Mutating a helical minibinder against a Bacillota DNA alkylation repair protein

Target sequence, possibly one domain of the protein: MTAYYKILKKQMESHADPLQAKKMAAYMKNHFLFYGIPSPKRKALYKDFLKEEKTKKIVDWELLDQCFEDKHREFQYFACDYLVALAFYIPFEELDRIKAYIQKGNWWDTTDALDQVIGKIGLRDTRIKQAMILWSRSDELWIKRAAIDHQLLYKEKTDTQLLETILLNGLGSNEFFIK

Starting binder, 77 residues: RRRRRRRITRLQRLIVKVAAPAIAALMSALADIMDDDDDDDDDDEDEAEKQELIHELKHDIVLLAQLVILLVQEANQ

The two are predicted to dock like this:
Amino acid sequence: MTAYYKILKKQMESHADPLQAKKMAAYMKNHFLFYGIPSPKRKALYKDFLKEEKTKKIVDWELLDQCFEDKHREFQYFACDYLVALAFYIPFEELDRIKAYIQKGNWWDTTDALDQVIGKIGLRDTRIKQAMILWSRSDELWIKRAAIDHQLLYKEKTDTQLLETILLNGLGSNEFFIK
Amino acid sequence: RRRRRRRITRLQRLIVKVAAPAIAALMSALADIMDDDDDDDDDDEDEAEKQELIHELKHDIVLLAQLVILLVQEANQ
């Protein structure tokens, strides 16, 4: 276990709120266990750590793997915030790790955060376009969703022809993005 | 002979060709809202409400894309 995972776990345990945990779990249709730490309080716990990690410019993948194995959803939210904060330093070659985190998170909350990371890679590396075309053909719901919305923040840089291809590849699916 | 994917009709292609720029415009509008949140005078409750609205709008945009796909499939069966 990495040193920071142990530190953050103690902090989250000390801030646990069982009543809030029940509300947060119900919002996610009881798919996940929560400590009960709302987003503003959660982000305050690791604000300084993320600031320091951004100066190092090196992603700690072992830490993130530990976070995605924890039963409490706030750890996956921390891992997503970490990846978003360091997204500029994530090369295309790490895309399969991001895919694995989408698969492990297995819900819209983490998928929608991780597709922003993919989007930032795509602004620097055009190989993302072919990868998203391939993902749009996947049988996996959340992988297809990430392909659809990875350009969300692109504004005038949005490739609408790519979006057409992605949407066309989604035809024939009977599954909805909300499970 | 290999089993083929279902053919995409000219109507389906046209609908998606019209829908994709509209979806992109909605994404751009949401991105503008997300960027326009420099707010030193906001309290934590106002920021939390804004983040909830942004999340709901992102969710609605993805659902709209899925609904377009579903409606096109229903229209051709």

The site on this DNA alkylation repair protein is largely helical. The binder's first helix lies along target leucines 152, 153, 163, 167, 168 and 171, with Lys155 and Glu164 alongside. Its second helix meets a mixed patch of the target, including charged Asp112, Arg145 and Asp149 and aromatic Trp108, Phe176 and Phe177. All structures and effects here are computed predictions, and none has been confirmed by experiment. Each variant is made from and compared with the reference, the best design so far.

The first variant combines R5D, M27Y, D35E and Q51R. In the binder, loop residue Arg5 sits against the like-charged target Arg137. On helix 1, Met27 touches target Asp149 and Leu152, and Asp35 forms a salt bridge with Lys155. Gln51 in helix 2 has no stable contact. The set is expected to reduce affinity. No reliable binding arrangement emerges, so the cause is unassigned.

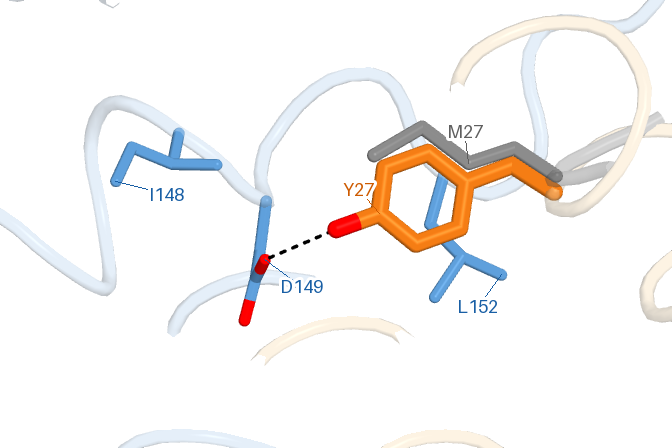
M27Y near target Ile148, Asp149 and Leu152, with the old side chain gray, the new one orange and target residues blue. The close-ups each come from a single predicted structure, whose polar contacts are dashed; the text counts only contacts that most of the models share.

R4I replaces an arginine in the binder's opening loop that makes no lasting contact with the target. Affinity is expected to fall, and the binder's placement becomes uncertain. The contacts do not explain this.

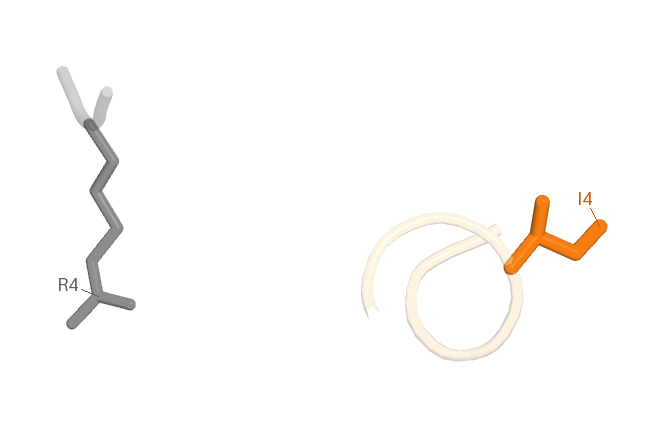
R4I overlaid on the reference pose, with no target residue near enough to draw.

S28V, H55N, I69L and L70Q come together. Binder Ser28 in helix 1 grazes target Lys155. In helix 2, His55 rests on target Trp108, Ile69 on Leu167 and Leu171, and Leu70 on Phe176. This variant is expected to reduce affinity sharply and has no dependable modelled complex. Poorer cover for the two aromatic rings is a possible cause, though no mutation is isolated.

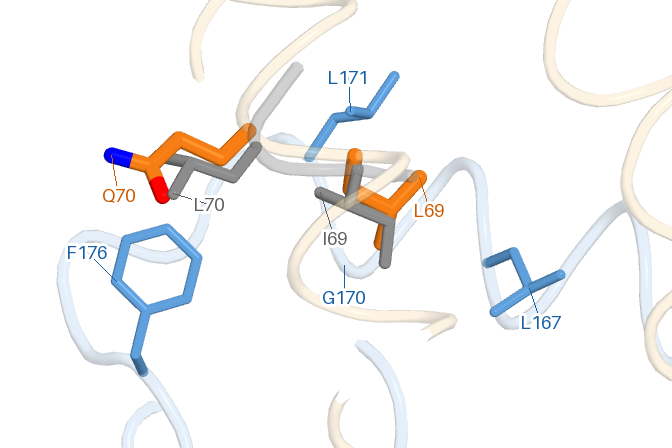
I69L and L70Q with target Leu167, Gly170, Leu171 and Phe176.

A31V enlarges a helix 1 alanine that sits against target Leu153 and Lys155. It is expected to reduce affinity. Valine reaches the same two residues and adds no partner, so its branched side chain may fit less comfortably or weaken the helix.

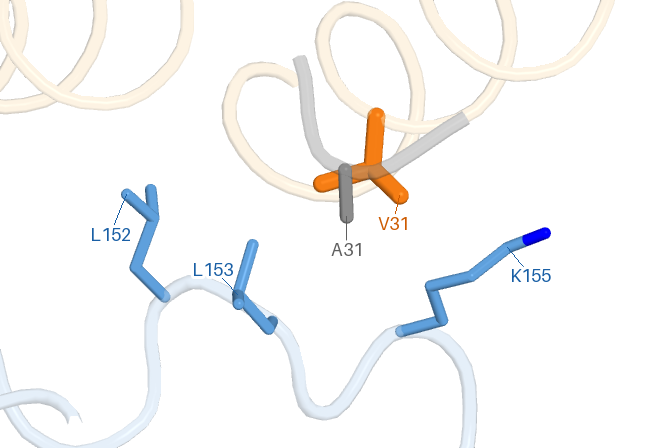
A31V beside target Leu152, Leu153 and Lys155.

A31G removes the methyl group facing the same target residues, Leu153 and Lys155. A large loss of affinity is expected, and the binder cannot be placed reliably. Glycine offers less packing surface and a more flexible backbone. Taken with valine, this suggests that alanine suits the position in both size and helix preference.

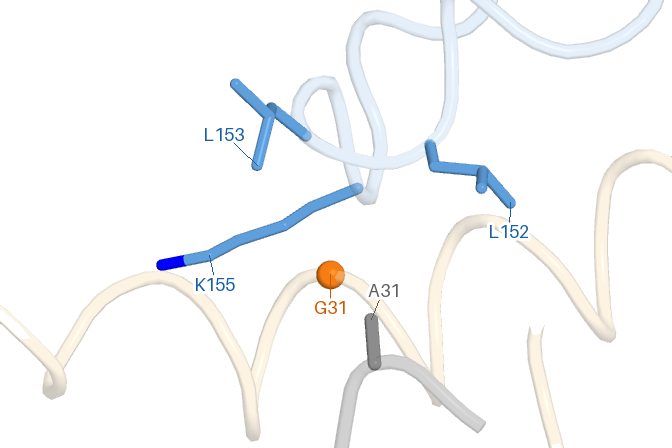
A31G beside target Leu152, Leu153 and Lys155.

A20D puts a carboxylate on helix 1 where alanine meets target Leu163 and Glu164. The mutation is expected to reduce affinity greatly. The new contacts are unresolved, but an acid pressed between a leucine and another acid would probably lose hydration and be repelled.

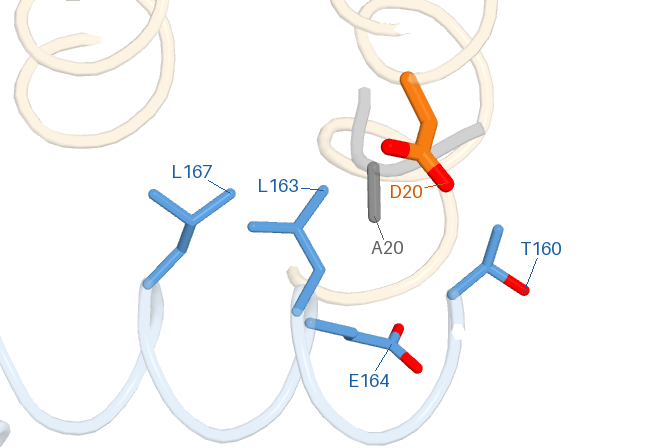
A20D among target Thr160, Leu163, Glu164 and Leu167.

E52T changes a helix 2 glutamate that only brushes target Tyr27. Expected affinity is about unchanged, and the mutation is not kept. Threonine is just as marginal against the ring, suggesting that the charge here matters little.

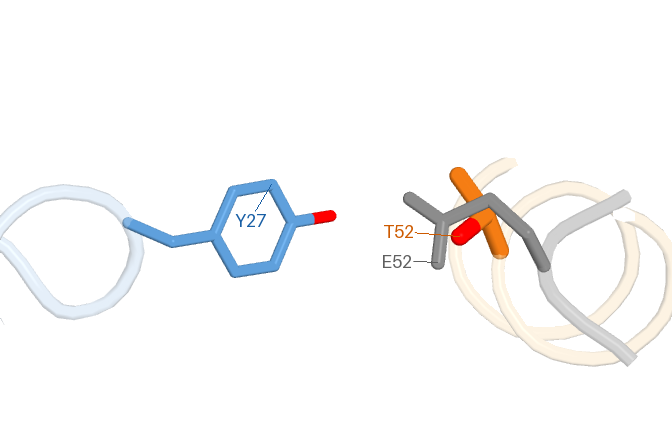
E52T near target Tyr27.

The next variant carries I23S, M27W, H55I and K58H. On helix 1, Ile23 touches target Leu163, and Met27 touches Asp149 and Leu152. On helix 2, His55 meets target Trp108, while Lys58 lies against Asp112 and Leu152, hydrogen bonds to the Asp112 backbone and pairs with Asp115. Together the mutations are expected to reduce affinity severely, and they leave no trustworthy pose. Lost hydrophobic packing, crowding by tryptophan and the missing positive charge could each contribute.

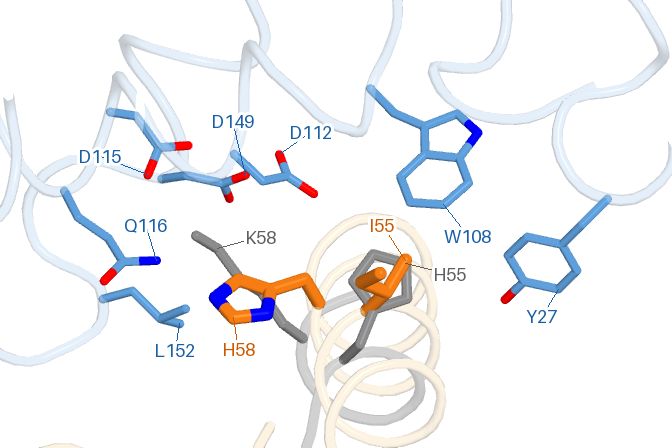
K58H and H55I with target Tyr27, Trp108, Asp112, Asp115 and Leu152 among their neighbours.

K58G alone removes the binder side chain that reaches target Asp112, Asp115 and Leu152. Lower affinity is expected. Glycine keeps only a faint touch on Leu152, and a new salt bridge from binder Asp44 to target Lys47 does not compensate. Lysine probably suits this spot because its long stem covers the leucine while its amine sits among acids. Glycine may also loosen helix 2.

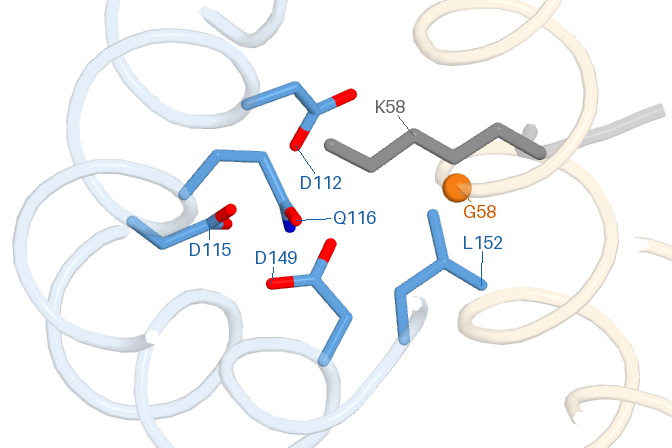
K58G with target Asp112, Asp115, Gln116, Asp149 and Leu152.

H55Y, V62L, A65W and L70W all enlarge helix 2 residues. His55 contacts target Trp108, and Val62 contacts Arg145, Asp149 and Phe177. Ala65 skims target Ile148 and Leu167, and Leu70 lies on Phe176. The combination is expected to reduce affinity. Tyr55 adds target Asp112, Trp65 settles on Leu167, the other two keep their partners, and binder Lys58 gains a salt bridge to Asp112. However, binder Val16 and Ile69 lose target Leu167, and Gln73 loses Leu171. The added bulk may be displacing existing packing along the leucines.

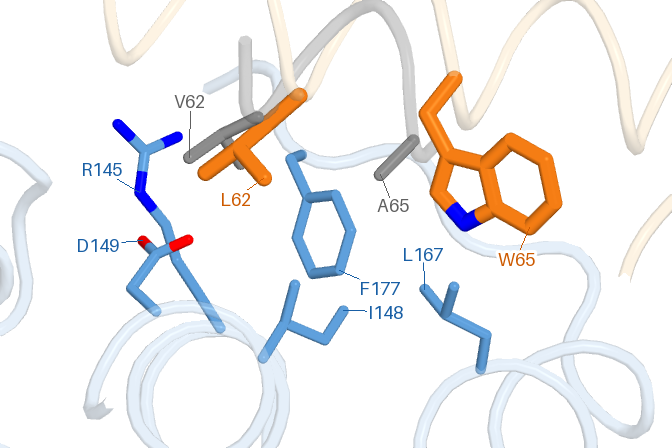
V62L and A65W with target Arg145, Ile148, Asp149, Leu167 and Phe177.

Q73N shortens an amide near the end of helix 2 that rests on target Leu171. It is expected to leave affinity essentially the same, so the reference stands. Asparagine keeps that contact and hydrogen bonds to the Leu171 backbone, while binder Ile8 loses its hold on the same leucine. The two effects may cancel.

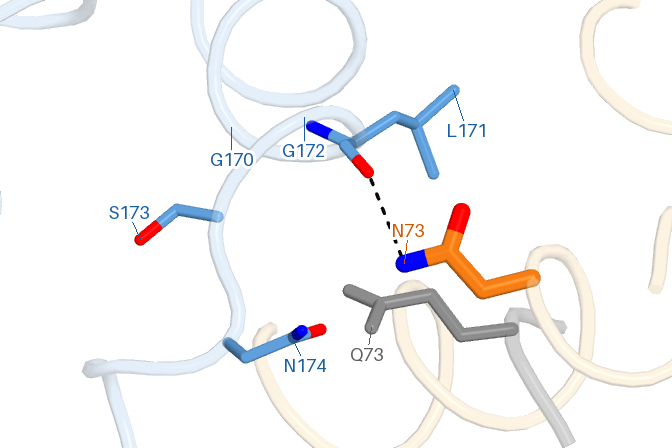
Q73N beside the target stretch from Gly170 to Asn174.

V62N places an amide in helix 2 where valine faces target Arg145, Asp149 and Phe177. It is expected to enhance affinity and becomes the reference. Asn62 stays against Arg145 and hydrogen bonds to Asp149, giving up Phe177. Elsewhere, binder Ala65 closes onto target Ile148, and Ile8 leaves Leu171. The likely benefit is a polar partner for a carboxylate that valine or leucine can only cover.

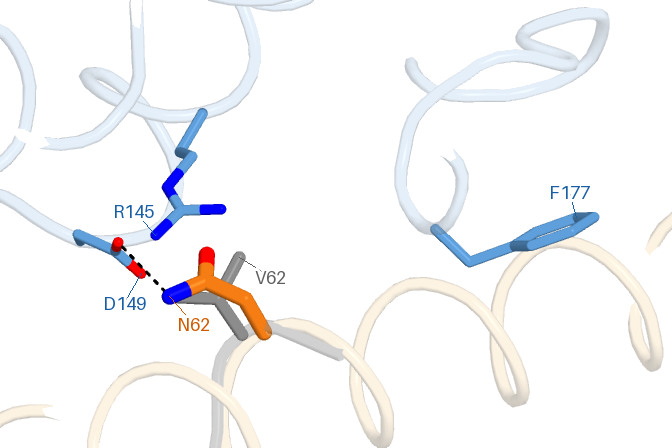
V62N with target Arg145, Asp149 and Phe177.

On the Asn62 background, V72L lengthens a helix 2 side chain that touches target Leu171. Higher affinity is expected, and the mutation is carried forward. Leu72 spans target Leu168 and Leu171, and binder Lys17 gains a salt bridge with target Glu164. The extra reach plausibly covers the hydrophobic surface more fully, and leucine also favours a helix more than valine does.

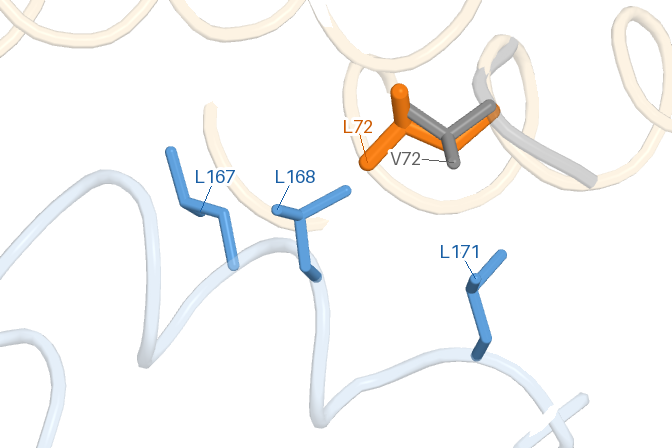
V72L with target Leu167, Leu168 and Leu171.

R5E, Q12W, Q66F and I69W follow. In the reference, loop residue Arg5 has no persistent contact, and Gln12 in helix 1 lightly touches target Leu168 and Leu171. In helix 2, Gln66 lies on target Phe176 and Phe177, and Ile69 on Leu167 and Gly170. This set is expected to reduce affinity substantially, with no well-defined complex. Three new aromatic side chains may overcrowd this end of the site, although their effects cannot be separated from the charge reversal.

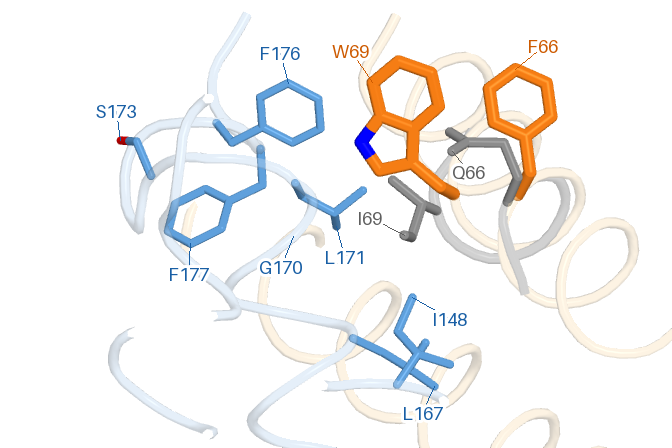
I69W and Q66F with nearby target residues including Leu167, Gly170, Phe176 and Phe177.

Another variant joins R1S, L30V, D42L and Q73K. Binder loop residues Arg1 and Asp42 have no regular target partner. Leu30 in helix 1 touches target Leu152, while Gln73 rests on Leu171 and now hydrogen bonds to the backbone of target Ser173. The variant is expected to enhance affinity, and all four mutations are kept. Val30 retains Leu152, Lys73 retains Leu171 without the hydrogen bond, and neither loop position gains a stable contact. These contacts do not account for the gain, and no single mutation can be credited.

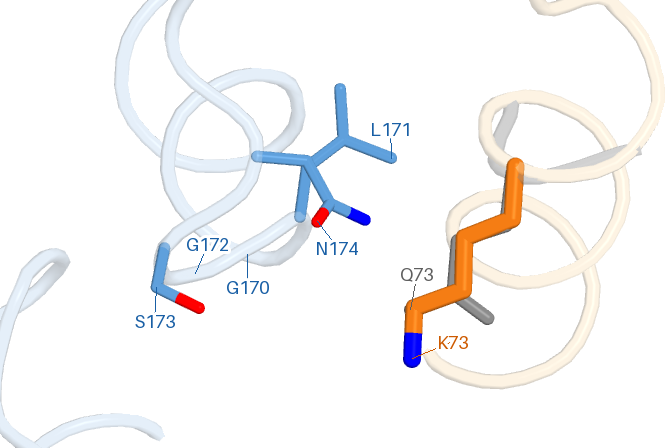
Q73K beside the target stretch from Gly170 to Asn174.

The best design overall carries R1S, L30V, D42L, V62N, V72L and Q73K. Its interface is modelled with confidence, and its predicted affinity is far above that of the start.

Final sequence: SRRRRRRITRLQRLIVKVAAPAIAALMSAVADIMDDDDDDDLDDEDEAEKQELIHELKHDINLLAQLVILLLKEANQ

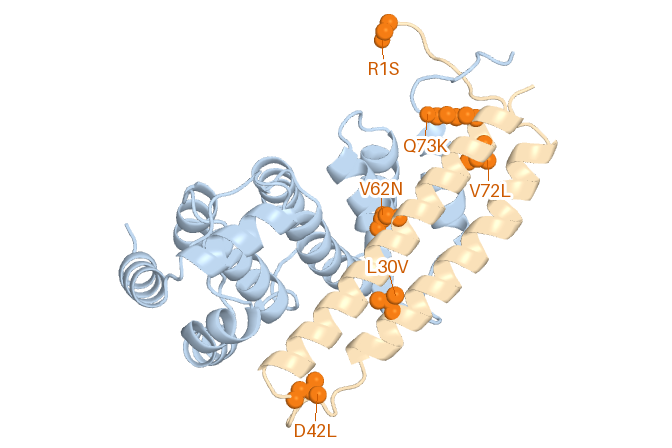
The whole final complex, with the target pale blue, the binder pale orange and the mutated side chains as orange spheres.

The predictions favour a binder that covers the target's leucines with closely fitted, mostly aliphatic side chains: Val16, Ile23, Met27, Val30 and Met34 on helix 1, and a leucine at 72 long enough to reach both Leu168 and Leu171. Alanine is preferred at binder positions 20 and 31 over the replacements tried. At the target's charged residues, the models favour a hydrogen-bonding amide at 62 for Asp149, and they retain binder Lys17 opposite Glu164 and Asp32 and Asp35 opposite Lys155. Lysine is favoured at 58, although only its packing on target Leu152 persists in the final model. The predictions argue against an acid at 20, glycine at 31 or 58, valine at 31, and several bulky aromatics added at once around target Leu167.